# A nanobody against HapK: side-chain fit at a hydrophobic site

HapK is a REDY-like protein from the bacterial phylum Pseudomonadota, and the chain considered here may be one domain of it. The site of interest comprises the face of a helix, a neighboring β-strand surface and the loop between them. It is largely hydrophobic, with charged side chains around its margins.

Target sequence: MPKFLLIAINGPTDGEGDEAAYNEWYDQVHAVDLMSVEGARSVRRFKVEAQNRIDKPYVNVTEIEGESAEAVMKELAEKASTFSDKIDRSSSVFILGREITKSV

The binder is a nanobody (VHH) of 124 residues, numbered sequentially along the chain rather than by an antibody scheme.

Starting binder sequence: QVQLVESGGGLVQAGGSLRLSCAASRRLNFLYPMAWFRQAPGKEREFVAKIIGVIDKTTYGDSVKGRFTISRDNAEYLVYLQMDSLKPEDTAVYYCAAGIFFGPLEDEDDLDYWGQGTQVTVSS

Here is the predicted structure of the unmutated complex.
């Protein structure tokens, strides 16, 4: 089964309490939705400690097994497209990569 | 290397029909949601329609619902906007756009790639 990595890099808007609301939504809603995706194996979140190009404070890494990129994107669209108004979309990053190494 | 090119705009009389096309790179036809927006002179860009191709889900702005149809042709890497029962109020530059499915995709800030636009003019 092909393996995929979803990488999302984003952060909260600048309002009072926005960071707390963003993290609560991410942890309680979005991460749960990501784990409900067919083939999802892990959802892990990281706070950025160093960067040189993407000035956003948080990274999500989701490991997904699926038949194809299209199949994975279909599951994401159906189950994990929930949006918070506390996400600052400016300069946010979405990457879906297919594993090309053959290691286990 | 995402490229979007609209075509099919023109002058049409009220009550008429027109079909717009958007040619997208092969990387977009199945994976990226696609949308049409329009901008009338002196107004902000307005959401018209979107298609989430991987699930074949379509959504329409209230002002065009029932008159416009968004569709795709995966073999030709095309997205269409069929516009029927056209009104003078539909006169605008129509833009094809694409984005990852973050957010509702009905705000122009949700779209990552934009075409140059095609003019549609509806005469009374």
């Amino acid at each position: 089964m092909p393996k995929f990595l979803l990488i999302a890099i984003n952060g909260p808007t600048d309002g009072e309490g926005d960071e707390a609301a963003y993290n609560e939504w991410y942890d309680q809603v979005h991460a749960v939705d990501l784990m409900s995706v067919e083939g999802a194996r892990s959802v892990r979140r990281f706070k950025v400690e160093a960067q040189n190009r993407i000035d956003k404070p948080y990274v999500n890494v989701t490991e997904i097994e699926g038949e194809s990129a299209e199949a994975v994107m279909k599951e994401l669209a159906e189950k994990a497209s929930t949006f918070s108004d506390k996400i600052d979309r400016s300069s946010s990053v979405f990457i879906l990569g297919r594993e090309i190494t053959k290691s286990v | 290397q995402v490229q979007l090119v609209e075509s099919g705009g023109g002058l049409v009389q009220a009550g008429g029909s027109l079909r717009l096309s958007c040619a997208a790179s092969r990387r977009l036809n199945f994976l990226y949601p696609m949308a049409w927006f329009r901008q009338a002179p002196g107004k902000e860009r307005e959401f018209v329609a979107k298609i989430i191709g991987v699930i074949d889900k379509t959504t329409y702005g209230d002002s065009v619902k029932g008159r416009f149809t968004i569709s795709r042709d995966n073999a030709e890497y095309l997205v269409y906007l069929q516009m029927d029962s056209l009104k003078p109020e539909d006169t605008a530059v129509y833009y094809c756009a694409a984005g990852i499915f973050f957010g509702p995709l009905e705000d122009e800030d949700d779209l990552d790639y934009w075409g140059q636009g095609t003019q549609v003019t509806v005469s009374s």

All structures and binding effects described here are computed predictions, not experimental observations.

In the starting complex, the binder's Phe30 and Leu31 (CDR1) and Val54 and Ile55 (CDR2) lie along the target helix running from Ala69 to Glu78. In CDR3, Ile100, Phe101 and Phe102 gather at the target's strand residue Phe94, with Phe101 also reaching the helix. The binder's Pro104 rests on the target's Phe83, and its Asp110 forms a salt bridge with the target's Arg89. Each mutant is built from, and compared with, the parent sequence, meaning the best design up to that point.

## V54I and I55R

In simulations of the complex, the V54I/I55R mutant is predicted to bind far less favorably than the parent sequence. In the parent, Val54 lies against the target's Met73 and Lys74, and Ile55 against Lys74, Ala77 and Glu78. The mutant has no reliably defined pose. Arginine might pair with Glu78, but it also brings positive charge near Lys74 and replaces a compact hydrophobic group. Its effect cannot be separated from that of the extra carbon at position 54.

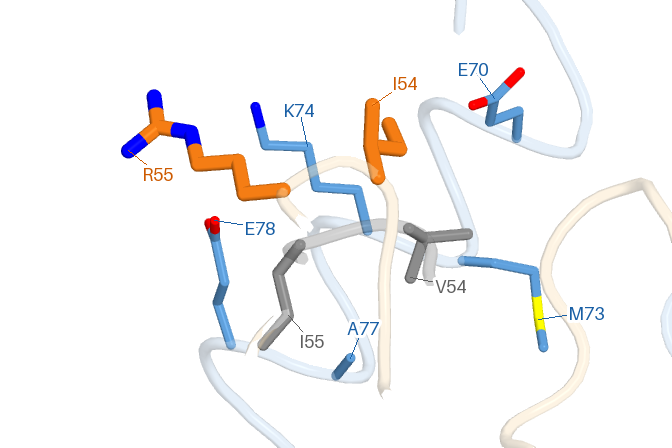
V54I and I55R laid onto the parent's pose, with old side chains in gray, new ones in orange and the target's Glu70, Met73, Lys74, Ala77 and Glu78 in blue. The close-ups each come from a single predicted structure, whose polar contacts are dashed; the text counts only contacts that most of the models share.

## V54S

Relative to the parent sequence, V54S is predicted to bind much worse. Valine presents two methyl groups to the target's Met73 and Lys74, whereas serine is smaller and has a hydroxyl that is costly to bury. No dependable pose emerges, and the loss of snug nonpolar contact is a plausible cause.

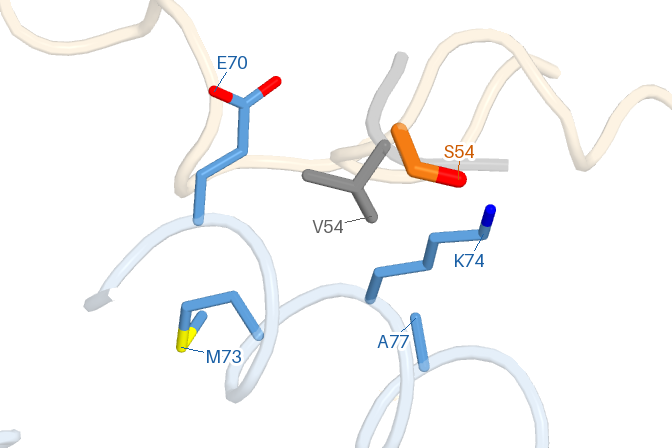
V54S beside the target's Glu70, Met73, Lys74 and Ala77.

## D109S and L111Y

Predicted affinity following D109S and L111Y is essentially unchanged. In CDR3, Asp109 only grazes the target's Arg89, and serine does the same. Neither leucine nor tyrosine at position 111 makes lasting contact with HapK. Both positions seem peripheral in this pose, and the parent sequence is retained.

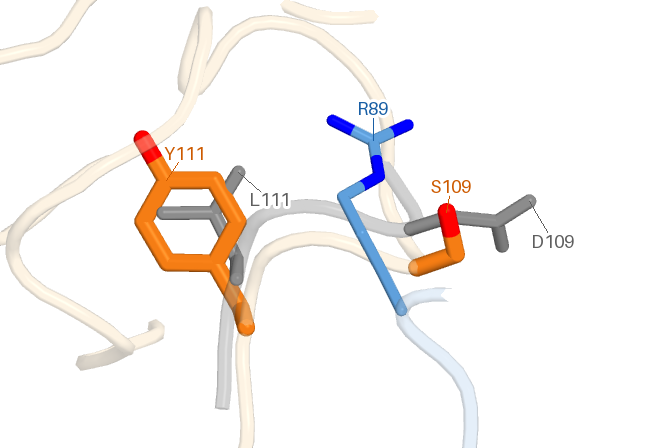
D109S and L111Y with the target's Arg89.

## I55R and F101M

With I55R and F101M in place, the binder is predicted to fall far short of the parent sequence. The pair removes Ile55 from the target helix and exchanges the ring of Phe101, which touches the target's Met73, Leu76, Ala77 and Phe94, for a flexible chain. The resulting pose is uncertain. Arg55 is common to this mutant and V54I/I55R, which makes it suspect, but neither tests it alone.

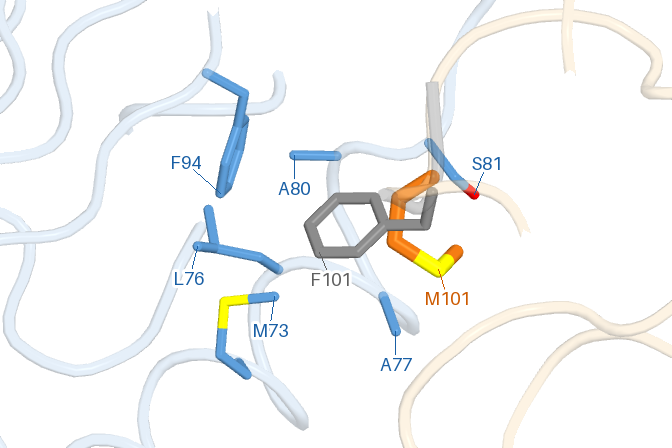
F101M among the target's Met73, Leu76, Ala77, Ala80, Ser81 and Phe94.

## I55V

The modelled I55V mutant binds much less favorably than the parent sequence. Valine keeps isoleucine's β-branch and lacks only one carbon, yet the complex no longer takes a clear pose. The full length of Ile55 may be needed to cover the target's Ala77 and the aliphatic parts of Lys74 and Glu78.

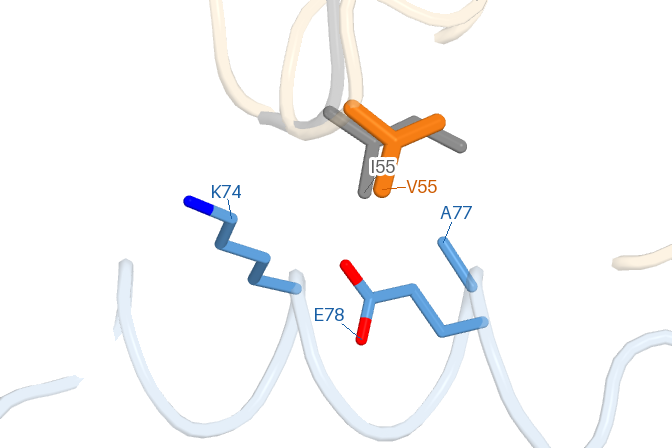
I55V beside the target's Lys74, Ala77 and Glu78.

## V54T and D109N

Compared with the parent sequence, V54T/D109N is expected to bind far worse. Threonine has nearly valine's shape but brings a hydroxyl to the contact with the target's Met73 and Lys74. Asparagine neutralizes a residue at the fringe of the target's Arg89. The mutant cannot be placed with confidence. Since the charge at position 109 was dispensable in D109S/L111Y, polarity at position 54 is the likelier cause.

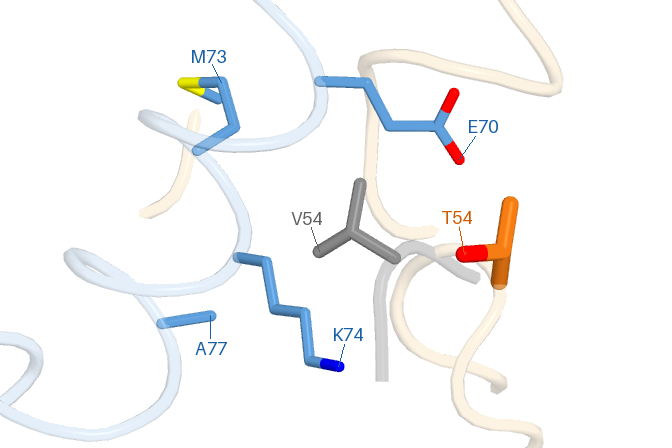
V54T laid onto the parent's pose, near the target's Glu70, Met73, Lys74 and Ala77.

## V54L

Computed affinity following V54L is lower than that of the parent sequence. Leucine remains hydrophobic, but it is longer than valine and branches farther from the backbone, and no reliable pose is found. Taken together, the substitutions here suggest that the spot beside the target's Met73 and Lys74 selects for size and shape as well as nonpolar character.

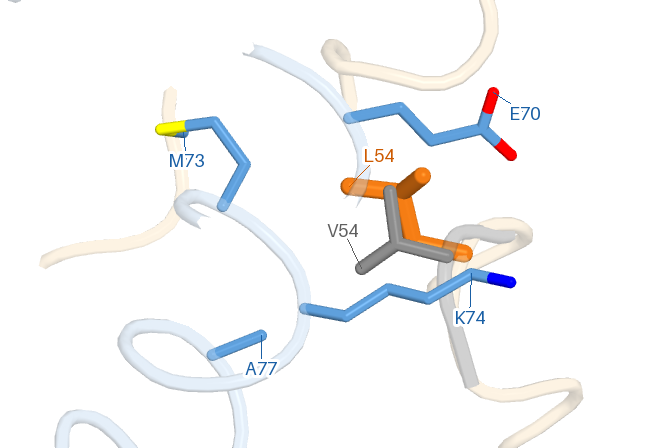
V54L beside the target's Glu70, Met73, Lys74 and Ala77.

## L31I and D110E

Carrying L31I and D110E, the binder appears in the model to underperform the parent sequence by a wide margin. Isoleucine shifts the branch point of Leu31, which sits on the target's Ala69, Glu70 and Met73. Glutamate lengthens the side chain that pairs with the target's Arg89. Both substitutions preserve chemistry while altering geometry, and with the pose unresolved, either could be responsible.

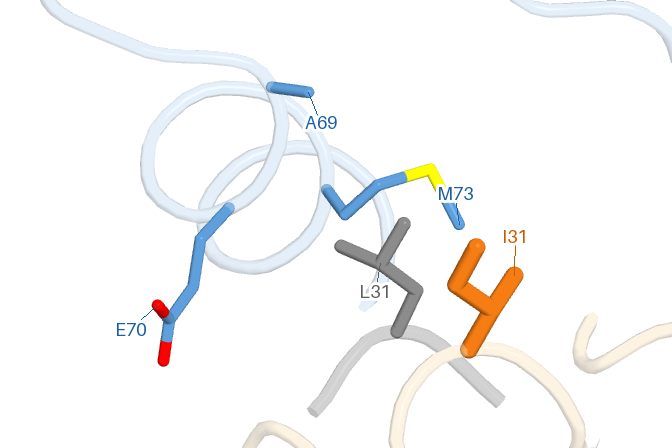
L31I beside the target's Ala69, Glu70 and Met73.

## F101L

In complex with the target, the F101L mutant is predicted to bind more favorably than the parent sequence. Phe101 spans the target's Met73, Leu76, Ala77 and Phe94, whereas Leu101 merely brushes Arg89 and Phe94. The binder's neighboring Phe102, however, gains contact with Met73 and Ala77. The smaller residue may let CDR3 settle differently, so that the benefit comes from the loop as a whole. This mutant becomes the parent sequence.

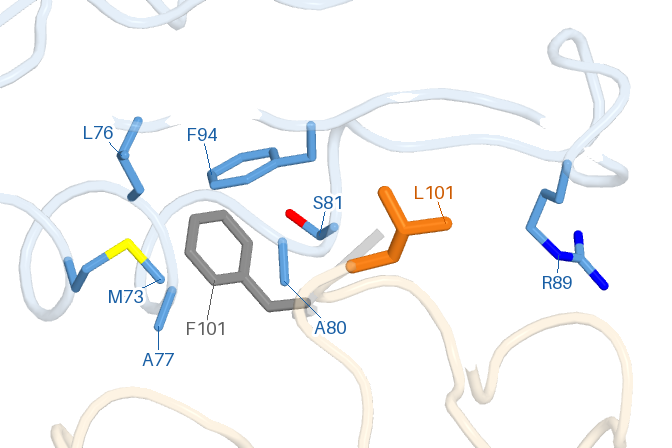
F101L with the target's Met73, Leu76, Ala77, Ala80, Ser81, Arg89 and Phe94.

## F102L in the Leu101 background

Relative to the new parent sequence, F102L is predicted to bind worse. Phe102 links the target's Met73 and Ala77 on the helix to Phe83 in the loop, while leucine reaches only Met73 and Leu76. In this arrangement of CDR3, the larger ring seems better able to bridge the two surfaces.

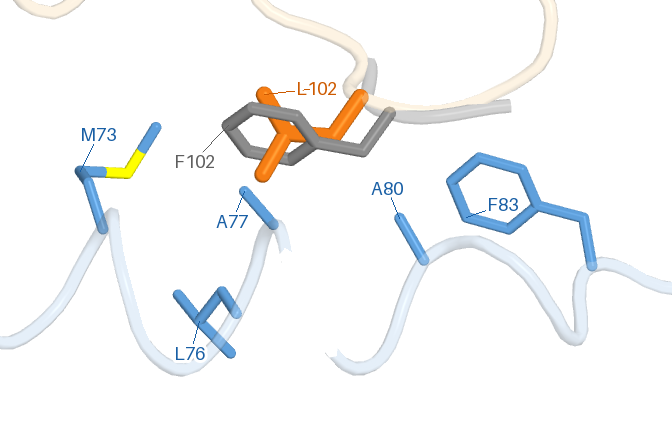
F102L with the target's Met73, Leu76, Ala77, Ala80 and Phe83.

## G103L and D107R

Predicted affinity following G103L and D107R is higher. Gly103 hardly meets the target's Phe83, and Asp107 hardly meets its Arg89, but both new side chains lie against Arg89. The binder's Leu101 also takes over Met73 and Ala77 on the target helix from Phe102, and adds Leu76.

Arg107 places one positive charge near another, normally a penalty, although arginines can stack through their flat guanidinium groups. Added packing may outweigh the repulsion, but neither substitution can be credited individually. Both enter the parent sequence.

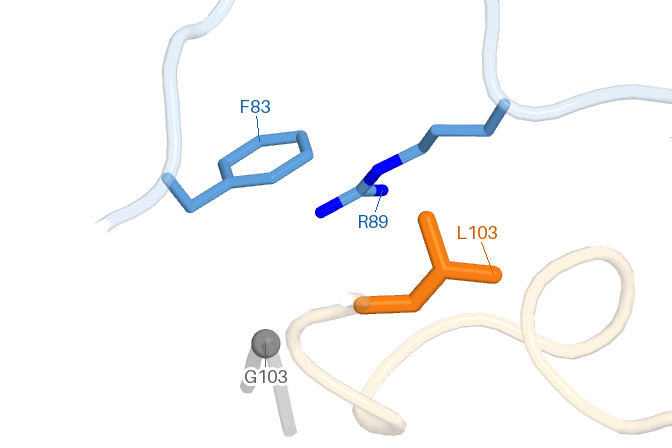
G103L beside the target's Phe83 and Arg89.

## F102R

With F102R in place, the binder is expected to be far weaker than the parent sequence. In the rearranged loop, Phe102 now occupies a pocket formed by the target's Leu6, His30, Leu76, Ser81 and Phe94. Arginine would bring a charge into these largely nonpolar surroundings, which may be why no convincing pose results.

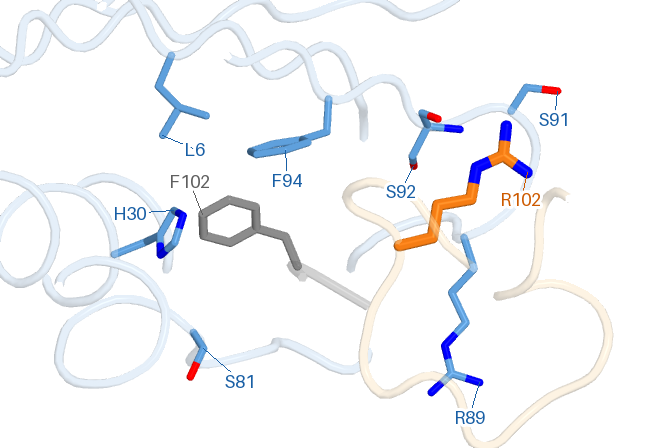
F102R laid onto the parent's pose, among the target's Leu6, His30, Ser81, Arg89, Ser91, Ser92 and Phe94.

## F102L in the Leu101, Leu103, Arg107 background

In the modelled complex, F102L now binds about as favorably as the parent sequence. Of the ring's partners in the target pocket, leucine retains only Phe94, so the contacts do not explain the tolerance. The same substitution was unfavorable before Leu103 and Arg107 arrived, which points to a dependence on the surrounding loop. Phe102 is kept.

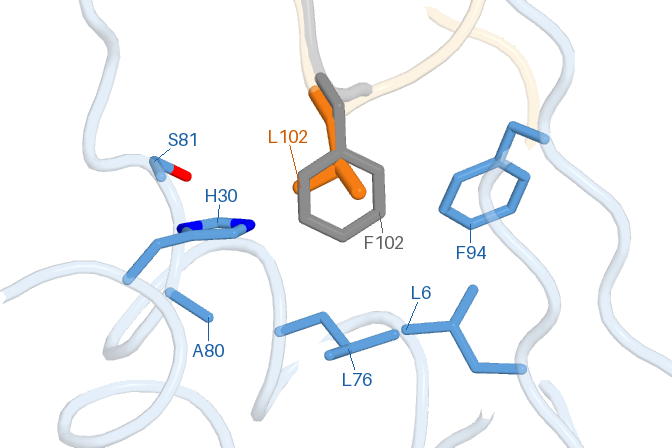
F102L with the target's Leu6, His30, Leu76, Ala80, Ser81 and Phe94.

## F102S

Against the same parent sequence, F102S is predicted to bind worse. Like leucine, serine gives up the pocket contacts except for the target's Phe94. The difference between the two may lie in the side chain itself, since leucine still offers substantial hydrophobic surface and serine offers very little.

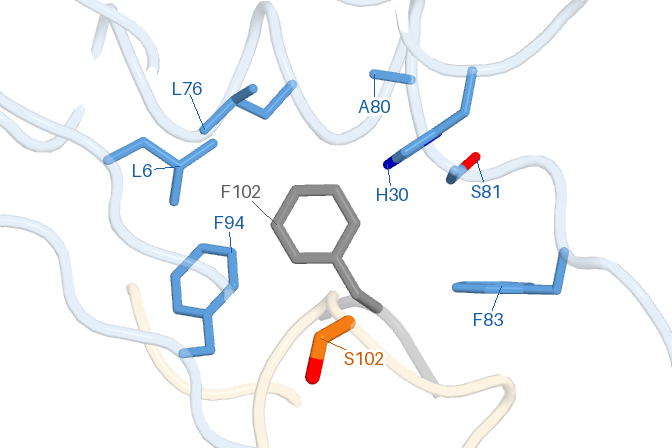
F102S with the target's Leu6, His30, Leu76, Ala80, Ser81, Phe83 and Phe94.

## I100F

Computed affinity following I100F rises above that of the parent sequence. Ile100 touches only the target's Phe94, whereas phenylalanine also reaches Met73, joining strand and helix. Aromatic rings pair well with both methionine and other rings, which probably contributes. Farther along CDR3, Asp109 comes to rest on the target's Ser90. Phe100 is carried into the parent sequence.

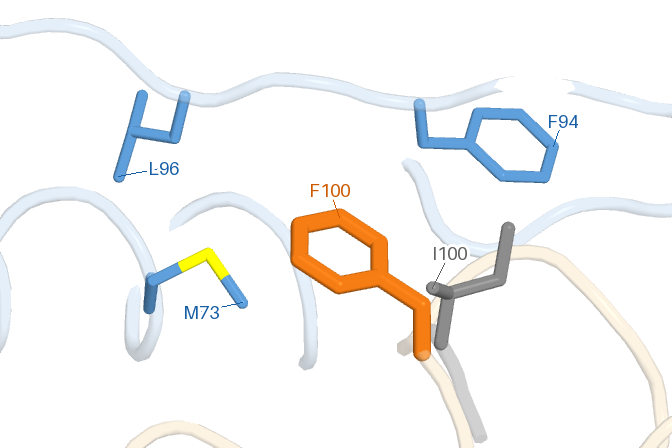
I100F beside the target's Met73, Phe94 and Leu96.

## P104A

With P104A in place, the binder is predicted to underperform the parent sequence. Pro104 lies against the target's Phe83 and Arg89, and alanine keeps only Phe83. Proline also restricts the backbone, so its removal may cost both contact surface and the preorganization of CDR3.

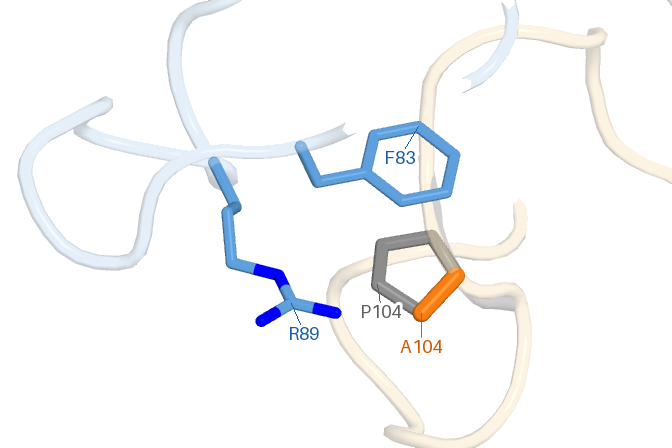
P104A beside the target's Phe83 and Arg89.

## Y32E and L105G

In the modelled complex, the Y32E/L105G mutant binds far less favorably than the parent sequence. Neither position, one in CDR1 and one in CDR3, has a persistent target contact before or after substitution, yet the pose shifts. The binder's Leu31 leaves Ala69 and Glu70, and its Val54 leaves Lys74. New contacts, from the binder's Phe30 to Met73 and Phe94 and from Phe100 to Ile87, evidently do not compensate. One or both of the replaced side chains may support the loops from within the nanobody.

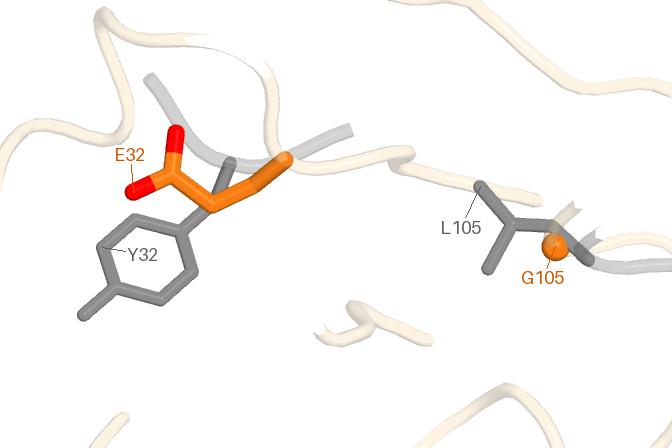
Y32E and L105G with the parent laid onto the mutant's pose, where no target residue is close enough to be drawn.

## Y32E and F102L

Relative to the parent sequence, Y32E/F102L is expected to bind much worse. Leu102 stays on the target's Leu6, Leu76 and Phe94, exchanging His30 for Met73. Glu32 makes no stable contact, but the binder's Leu31 again loses Ala69 and Glu70, and Val54 loses Met73, while Phe30 moves onto Ala69 and Met73. Both Y32E mutants thus disturb CDR1 and CDR2, suggesting a structural role for Tyr32, though it is never changed alone.

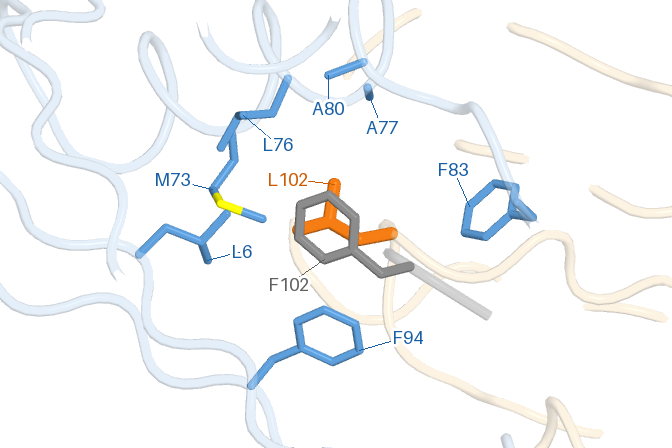
F102L with the target's Leu6, Met73, Leu76, Ala77, Ala80, Phe83 and Phe94.

## F102L and L105G

Predicted affinity following F102L and L105G is lower than that of the parent sequence. Leu102 holds the target's Leu6 and Phe94 but loses His30 and Leu76, and position 105 remains away from the target. The binder's Leu31 loses Ala69, Glu70 and Met73, although Phe30 gains Met73 and Asp110 packs against Arg89. Glycine may loosen CDR3, but its share is not isolated. The loss is milder than with either Y32E pairing, consistent with Glu32 being the most damaging of these three substitutions.

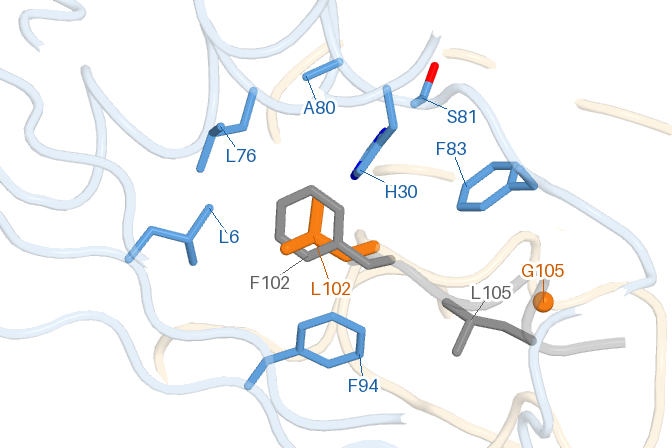
F102L and L105G with the target's Leu6, His30, Leu76, Ala80, Ser81, Phe83 and Phe94.

## The resulting design and what HapK favors

The best design overall carries I100F, F101L, G103L and D107R, all in CDR3. It is predicted to bind far better than the starting nanobody, with moderate confidence in the modelled interface.

Final binder sequence: QVQLVESGGGLVQAGGSLRLSCAASRRLNFLYPMAWFRQAPGKEREFVAKIIGVIDKTTYGDSVKGRFTISRDNAEYLVYLQMDSLKPEDTAVYYCAAGFLFLPLEREDDLDYWGQGTQVTVSS

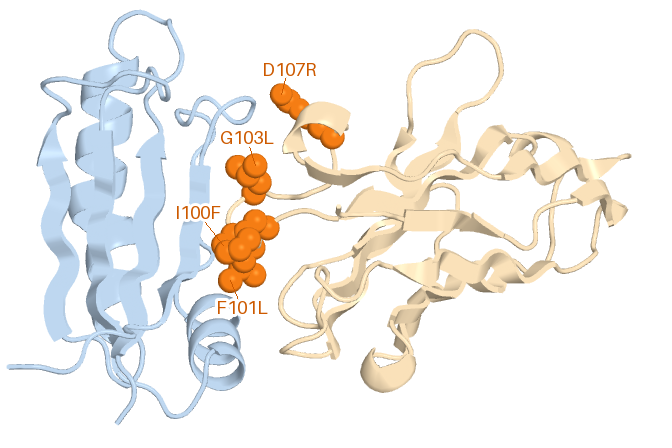
The whole final complex, with the target in pale blue, the binder in pale orange and the side chains that differ from the start as orange spheres.

Along the target helix, the predictions favor closely fitted aliphatic side chains: the binder's Leu31 over Ala69, Glu70 and Met73, Val54 over Met73 and Lys74, and Ile55 over Lys74, Ala77 and Glu78. Every mutant altering one of these fares worse, even when the substitution looks conservative.

Between helix and strand, they favor a hydrophobic cluster from CDR3. An aromatic residue at binder position 100 bridges the target's Met73 and Phe94, and leucine at 101 covers the helix. Position 102 needs a sizable nonpolar group for the pocket at the target's Leu6, His30, Leu76 and Phe94, with phenylalanine the most dependable choice.

At the target loop bearing Phe83 and Arg89, the predictions favor the binder's Pro104 and the Leu103/Arg107 pair, with the Asp110 salt bridge retained throughout. They argue against polar or charged groups at positions 54 and 102, resizing residues 54 and 55, and removing the proline. They also advise caution with Tyr32 and Leu105, since residues that make no steady contact with HapK may still position those that do.